Design review of a minibinder against a Microbacteriaceae glutaminase

The binder covers a patch of this glutaminase where a helix bearing both charged and hydrophobic side chains lies beside short strands and loops. The binder is a 79-residue minibinder that meets this surface with three helices. All structures and all effects on binding described here are computational judgments of the interface, not measurements.

Target sequence: MEDAVRRAQTLLDHAAARLRAAGVRDEALGEYVEPRAVLGIRREPTIRSLGRVWRVGALLLGSSSETAGGVWATGQITRVTDPGRQQFVSVSAEVRRAYRAAAAKGHFAAGDTVNHGAVPIPLDDSLVGADGVLAVVDGEPVVRWSPTSGTAVPLEDYLRDRVALLVDPPIGATD

Starting binder sequence: SRARLRRLKKKLIFAEFMLGEYERMLRDLEEGDVDSAEVSPFRGNPERGIRILRRRVRRARKKIERLRREIEEEERRLQ

In silico complex, binder last:
Amino acid sequence: MEDAVRRAQTLLDHAAARLRAAGVRDEALGEYVEPRAVLGIRREPTIRSLGRVWRVGALLLGSSSETAGGVWATGQITRVTDPGRQQFVSVSAEVRRAYRAAAAKGHFAAGDTVNHGAVPIPLDDSLVGADGVLAVVDGEPVVRWSPTSGTAVPLEDYLRDRVALLVDPPIGATD
Amino acid sequence: SRARLRRLKKKLIFAEFMLGEYERMLRDLEEGDVDSAEVSPFRGNPERGIRILRRRVRRARKKIERLRREIEEEERRLQ
């Protein structure tokens, strides 16, 4: 395993440890599932739980036993709501409505936030020269916000900034 | 020096990258999109998020202006 990949793993582990120590609220990680019709009866899509994560900007960090040590590129984000409460007329709103309906059929607590469509990022030598959100470039771990963006920033600086935004103090706590 | 110039340019790239992120988050919160505000990193406290992000945007913009001036000065020094 290249030195830079080992450094990336260390930085990510340290960030996760900071988030855990600060009691930062995590979010659900899920998989959007379109079931097949059964006996001619169409079934509605759902989101299946894969565990918990902290959302750190462009990255998700595993926070539960199911996800520990895992890293994903952030995908779609959906709040769990009462499925009968909203109507949308735009194309963008229709997609969001479909995601909320699918999240409501999952086994999540009301008011939870569900990350789905996330892309796992292996923490191995495949990061060297990778063109994704997390990569090693010229011996340095870096983050790109978009795979098509040419702009990359050091992973250490990115994590320091985004973790600081989350730990000071938790937004979900009352004053 | 050329080493200083490279360092300044790297700092500028980071500052511009982060400003872009903060401005996108701030725009979402200020527009009051219920789904955006509820799924932002500030999880349902958009007023606090707006205050934090405005401060971050302001600081990043000032840092970018300073870095651009320093880079221009250093480039002239190396001509």

At the start, the binder's first helix lays Phe14, Phe17 and Met18 across a patch that includes the target's Trp145, Val153 and Tyr158. Its second helix reaches target Arg55, Ile77 and Arg79, and its third runs past target Asp161, Leu165 and Pro169. Each step edits the incumbent, the best design so far, and is compared with it. Edits always refer to binder positions.

1. Binding after E38A is predicted to be on par with that of the incumbent. Glu38, on the binder's second helix, forms a salt bridge with target Arg79, whereas alanine only rests against that arginine. Binder Arg43 also comes close to the like-charged target Arg55. The salt bridge appears to add little, as is common when water competes for both charges. The starting design remains the incumbent.

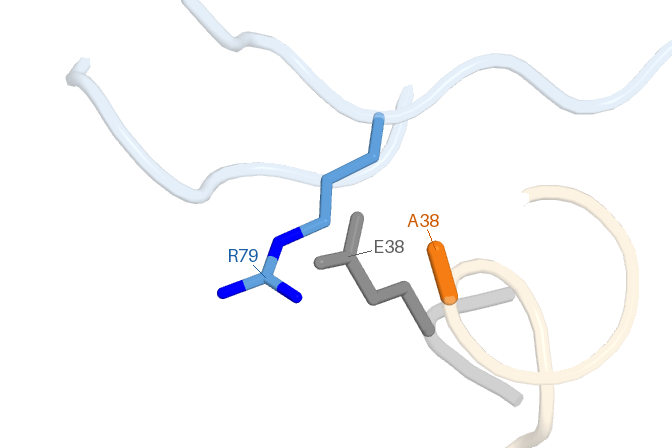
The E38A edit beside target Arg79, with the old side chain in gray, the new one in orange and target residues in blue. The close-ups each come from a single predicted structure, whose polar contacts are dashed; the description keeps to bonds found in a majority of the models.

2. Between the incumbent and the E21Y variant, the better predicted binder is the incumbent, by a wide margin. Glu21, on the binder's first helix, lies against target Trp145 and Tyr158, hydrogen bonds to Tyr158 and forms a salt bridge with target Arg162. With tyrosine there is no reliable bound arrangement to inspect. Either the lost charge or the bulk of the ring could be responsible, and the edit is dropped.

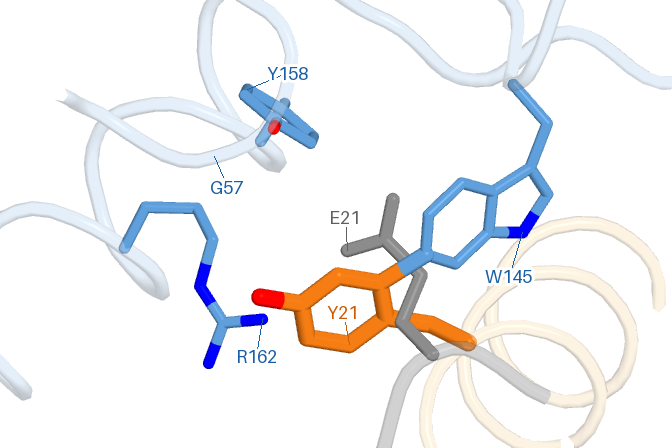
The E21Y edit with target Gly57, Trp145, Tyr158 and Arg162.

3. E21L is examined next, and it sharply diminishes predicted binding. Leucine is closer to glutamate in size and might suit the target's aromatic rings, but it can neither hydrogen bond to Tyr158 nor pair with Arg162. Again the binder cannot be placed with confidence. Since two quite different neutral side chains fare alike, the likely requirement is the carboxylate itself. Glu21 stays.

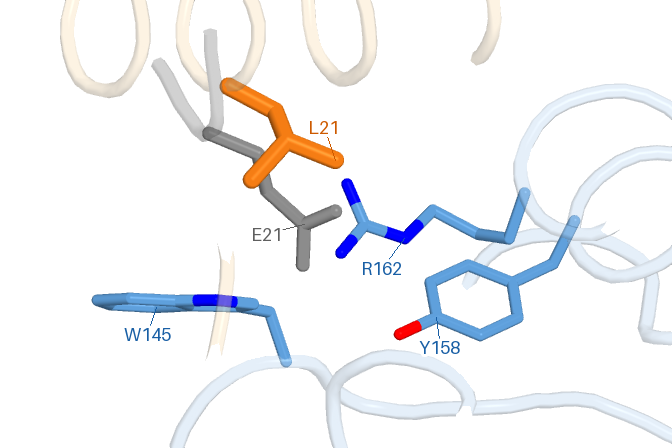
The E21L edit with target Trp145, Tyr158 and Arg162.

4. The Y22R variant should bind the target far less tightly than the incumbent. Tyr22, on the binder's first helix, hydrogen bonds to target Asp161. Arginine could in principle pair with that aspartate, yet the variant has no dependable docked structure. One possible reason is that the extra positive charge sits poorly near target Arg162 and binder Arg56, which already pairs with Asp161. Tyr22 is kept.

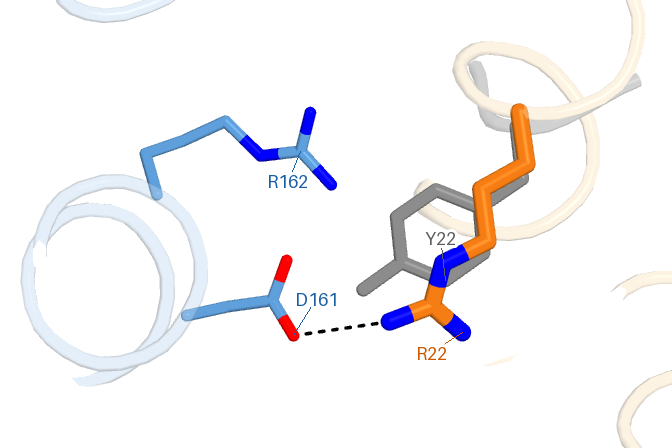
The Y22R edit with target Asp161 and Arg162.

5. R56L is flagged for a possible large loss of affinity. Arg56, on the binder's third helix, forms a salt bridge with target Asp161 while also lying against target Leu165. Leucine could offer the hydrophobic contact but not the charge, and its placement on the target is uncertain. This suggests that greasy contact alone cannot replace the pairing with Asp161. The incumbent is unchanged.

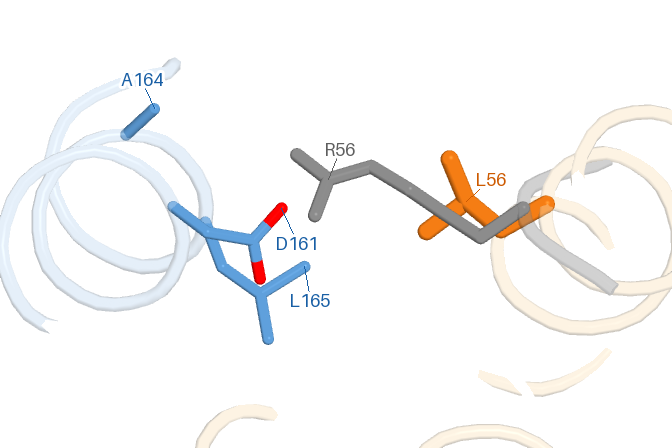
The R56L edit, laid onto the earlier design's pose, with target Asp161, Ala164 and Leu165.

6. Binding after I52K is predicted to be better than that of the incumbent. Ile52, on the binder's third helix, only grazes target Leu165. Lysine hydrogen bonds to the backbone of target Leu165 and Asp168 and lies against Asp168, and the binder shifts on the target. The target helix ends here, and a helix's C-terminal end leaves carbonyl groups free, so a long, positive donor is a plausible fit. The I52K variant becomes the incumbent.

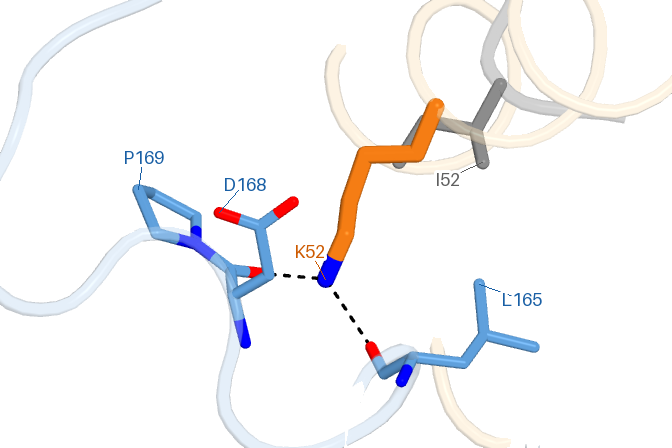
The I52K edit with target Leu165, Asp168 and Pro169.

7. Of the incumbent and the R48L variant, neither is predicted to be the better binder. Arg48, on the binder's third helix, rests on target Pro169. Leucine keeps that contact and adds one with target Ile171. The position seems to need no charge, and the extra hydrophobic contact may count for little because this target loop is at the edge of the site. Arg48 stays.

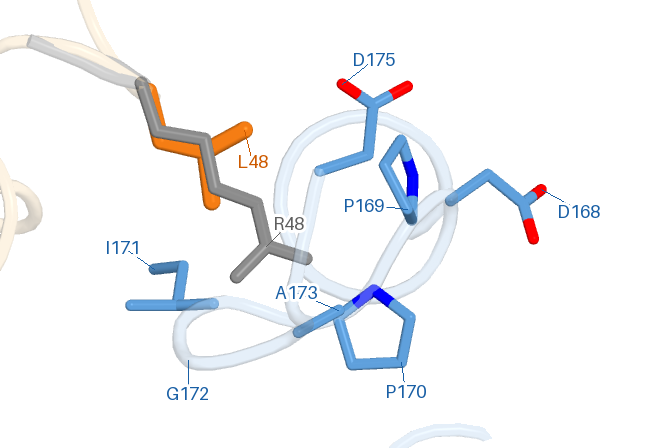
The R48L edit beside the target stretch that includes Asp168, Pro169, Pro170 and Ile171.

8. R43Q diminishes predicted binding. In the incumbent, Arg43 on the binder's second helix sits near the like charges of target Arg25 and Arg79. It also lies against Arg79 and hydrogen bonds to target Thr113 and the backbone of target Gly111. Glutamine removes the charge conflict but is left with only a faint contact with Thr113. The lost packing and hydrogen bonds apparently outweigh any relief from repulsion, and the edit is dropped.

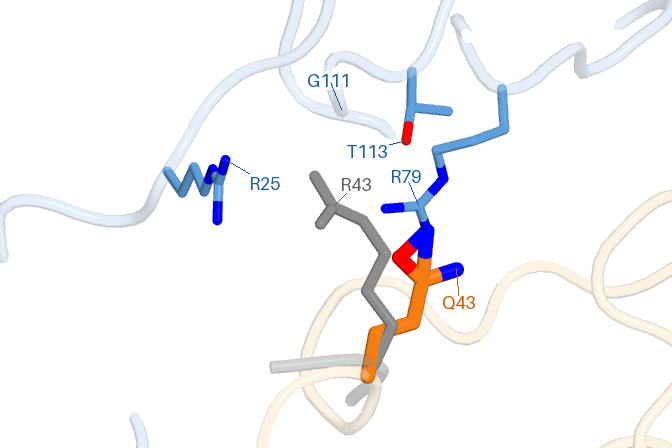
The R43Q edit with target Arg25, Arg79, Gly111 and Thr113.

9. The Y22R/D35M variant should bind much less tightly than the incumbent. Binder Tyr22 both hydrogen bonds to and rests on target Asp161. Asp35, in a binder loop, lies against target Gln86 and forms a salt bridge with target Arg100. The variant gives no trustworthy complex. Y22R alone was just as damaging in step 4, so it may account for the result, and the effect of methionine cannot be separated. Neither edit is kept.

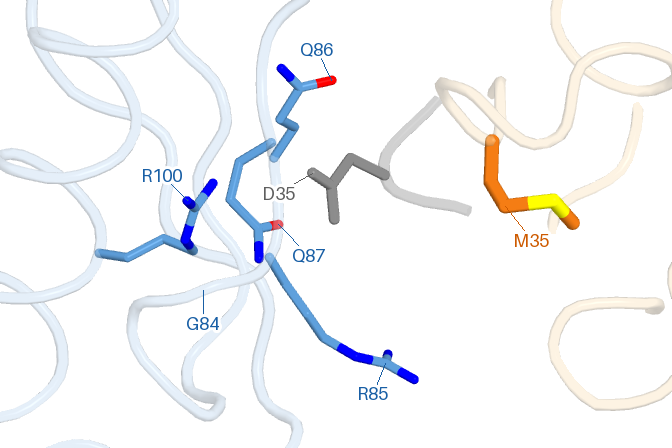
The D35M edit, laid onto the earlier design's pose, with target Gly84, Arg85, Gln86, Gln87 and Arg100.

10. A37P/R43Y is flagged for a possible affinity gain. Both positions are on the binder's second helix. Ala37 has no consistent contact, while Pro37 rests on target Ile77 and makes a backbone hydrogen bond to target Arg55. Tyr43 gives up the arginine's hydrogen bonds, escapes its charge conflict and lies against target Ile77 and Arg79. The binder shifts, so that its Ser40 hydrogen bonds to target Glu27 and Arg55 and its Pro41 meets Arg55. Binder Tyr22, Met25 and Glu38 lose their packing against target Asp161, Leu165 and Arg79, respectively. Proline may steady the start of the helix, and a neutral ring may supply the packing that glutamine lacked, but neither edit is tested alone. Both pass into the new incumbent.

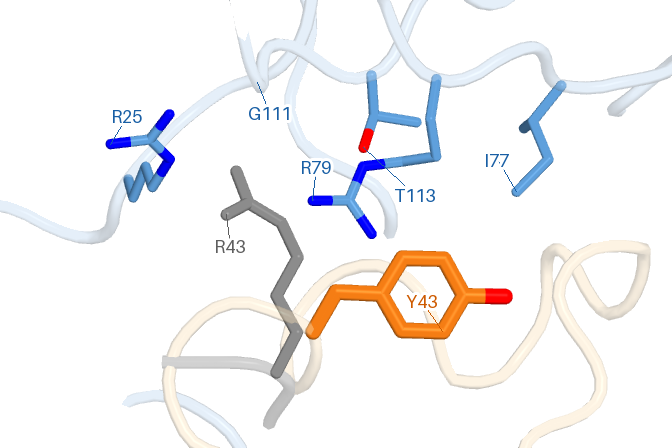
The R43Y edit with target Arg25, Ile77, Arg79, Gly111 and Thr113.

11. Binding after D35F/E38L is predicted to match that of the incumbent. The binder's loop residue Asp35 now forms a salt bridge with target Arg96, and phenylalanine keeps only the packing against it. Binder Glu38 just brushes target Arg55 and Trp145, whereas leucine settles against target Gly57 and Trp145. Binder Tyr22 regains its packing on Asp161, and binder Arg24 loses contact with Trp145. The edits may offset each other, or both may matter little. Neither is carried forward.

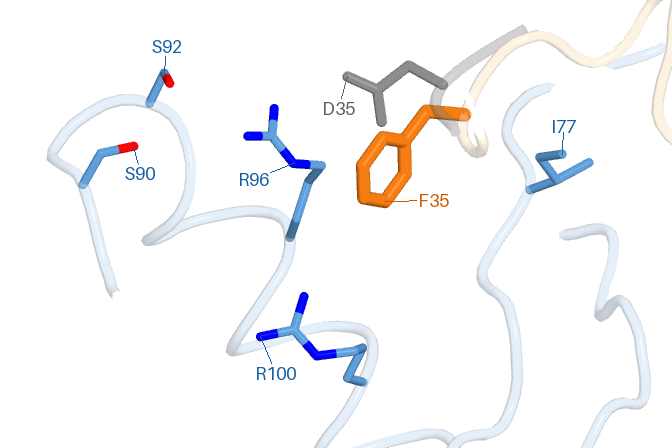
The D35F edit with target Ile77, Ser90, Ser92, Arg96 and Arg100.

12. Between the incumbent and the E38K variant, the predictions favor neither. Glutamate's faint contacts with target Arg55 and Trp145 give way to a lysine with no lasting contact. Binder Tyr22 again packs against target Asp161, while binder Glu21 and Arg24 lose their packing on Trp145. With even a charge reversal tolerated, position 38 appears to carry little of the interface. Glu38 stays.

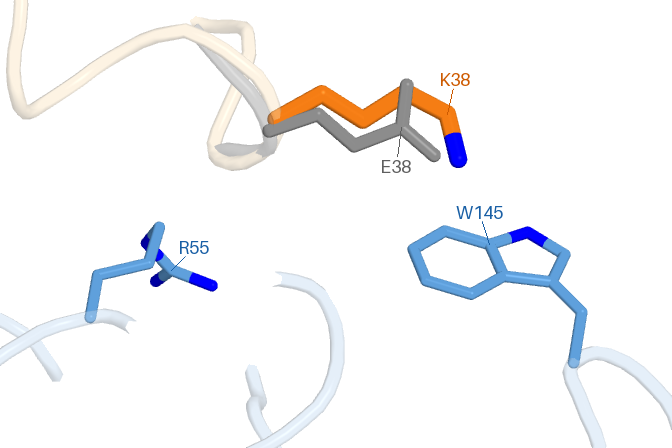
The E38K edit with target Arg55 and Trp145.

13. K52R leaves predicted binding essentially unaffected. In this incumbent, binder Lys52 hydrogen bonds to the backbone of target Leu165. Arginine keeps that bond and also lies against Leu165, while binder Arg24 loses contact with target Trp145. Either long, positive side chain seems able to serve the end of the target helix. Lys52 is retained.

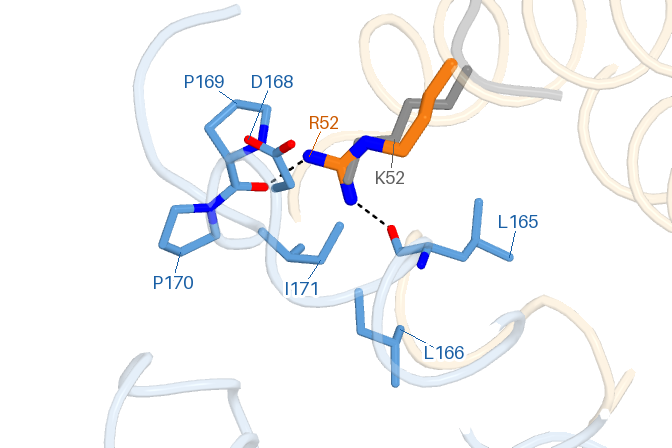
The K52R edit with target Leu165, Leu166 and the loop from Asp168 to Ile171.

14. The F17L variant should bind about as well as the incumbent. Phe17, on the binder's first helix, spans target Trp145, Thr151, Val153 and Tyr158. The smaller leucine reaches only Trp145 and Thr151, but binder Met18 gains contact with Tyr158, and binder Arg24 comes away from Trp145. The neighboring methionine may make up for some lost coverage, so an aromatic ring does not seem essential here. Phe17 stays.

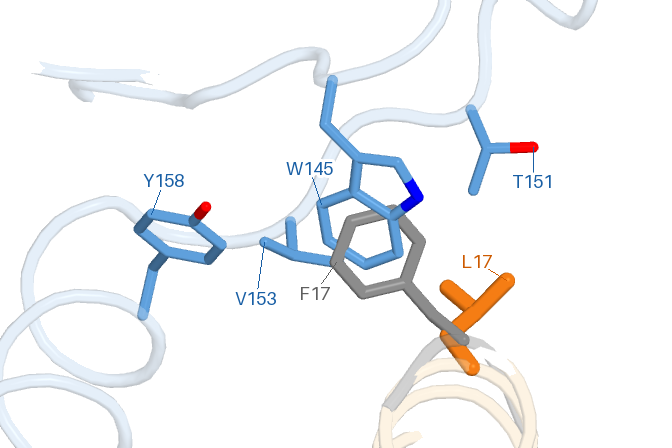
The F17L edit with target Trp145, Thr151, Val153 and Tyr158.

15. F17L/K52G is flagged for a possible affinity loss. Binder Leu17 again touches only target Trp145 and Thr151, with binder Met18 gaining contact with Trp145 and binder Arg24 losing it. Gly52 has no side chain to reach the target, so the hydrogen bond to the Leu165 backbone disappears. Because F17L alone is neutral, K52G is the likely cause, through the missing bond and perhaps through glycine's tendency to loosen a helix. The incumbent stands.

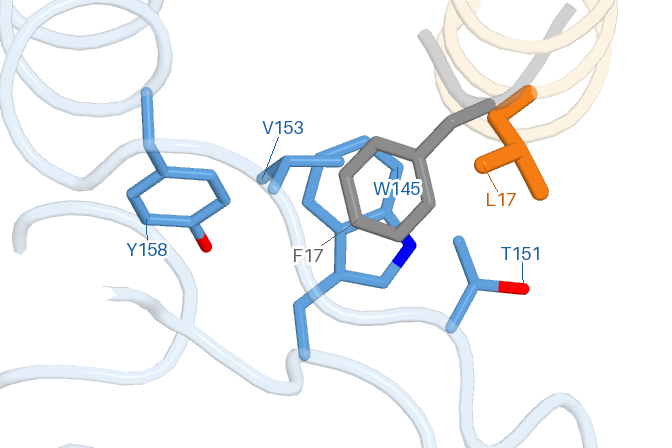
The F17L edit of the F17L/K52G variant, with target Trp145, Thr151, Val153 and Tyr158.

16. Binding after I13N is predicted to be better than that of the incumbent. Ile13, on the binder's first helix, makes only glancing contact with target Thr151. Asparagine hydrogen bonds to the backbone of target Ala152, in a short strand. Its amide probably satisfies an exposed backbone group that isoleucine cannot, much as lysine does at position 52. The variant becomes the incumbent.

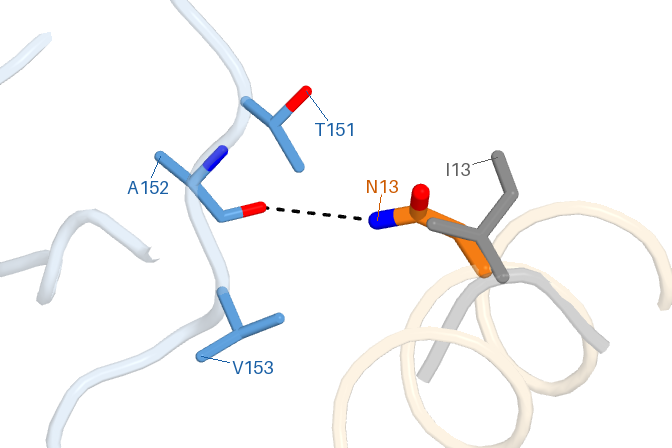
The I13N edit with target Thr151, Ala152 and Val153.

The best design overall carries I13N/A37P/R43Y/I52K. It is predicted to bind far better than the starting design, and its interface is modelled with confidence.

Final binder sequence: SRARLRRLKKKLNFAEFMLGEYERMLRDLEEGDVDSPEVSPFYGNPERGIRKLRRRVRRARKKIERLRREIEEEERRLQ

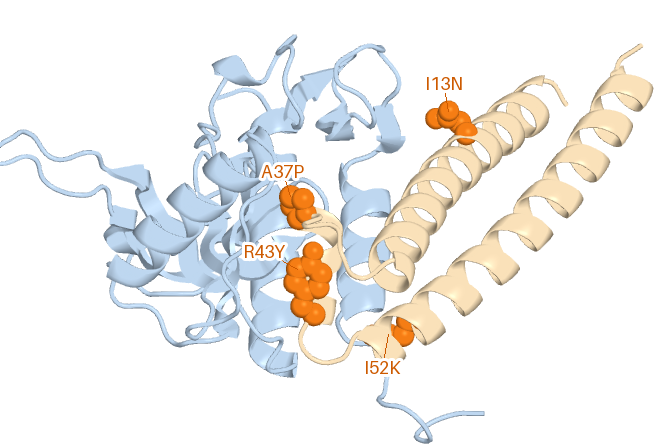
The whole final complex, with the target in pale blue, the binder in pale orange and the side chains that differ from the start as orange spheres.

The predictions favor a binder that anchors on the target's Asp161 and Arg162, with an acid at position 21 for Arg162, and tyrosine at 22 and arginine at 56 for Asp161. Hydrophobic side chains at binder positions 14, 17 and 18 cover the target's Trp145, Val153 and Tyr158 patch, and those at 42 and 53 cover target Leu165. Of these, only 17 is varied, and leucine does as well there as phenylalanine.

Around that core, the predictions reward hydrogen bonds to the target's backbone, from asparagine at 13 to Ala152 and from lysine or arginine at 52 to Leu165. They also favor Pro37 and Tyr43 as a pair against target Arg55, Ile77 and Arg79. Binder positions 38 and 48, and perhaps 35, tolerate change, and added hydrophobic contact there brings no computed gain. The choices they argue against are tyrosine or leucine at 21, arginine at 22, leucine at 56, glutamine at 43 and, probably, glycine at 52.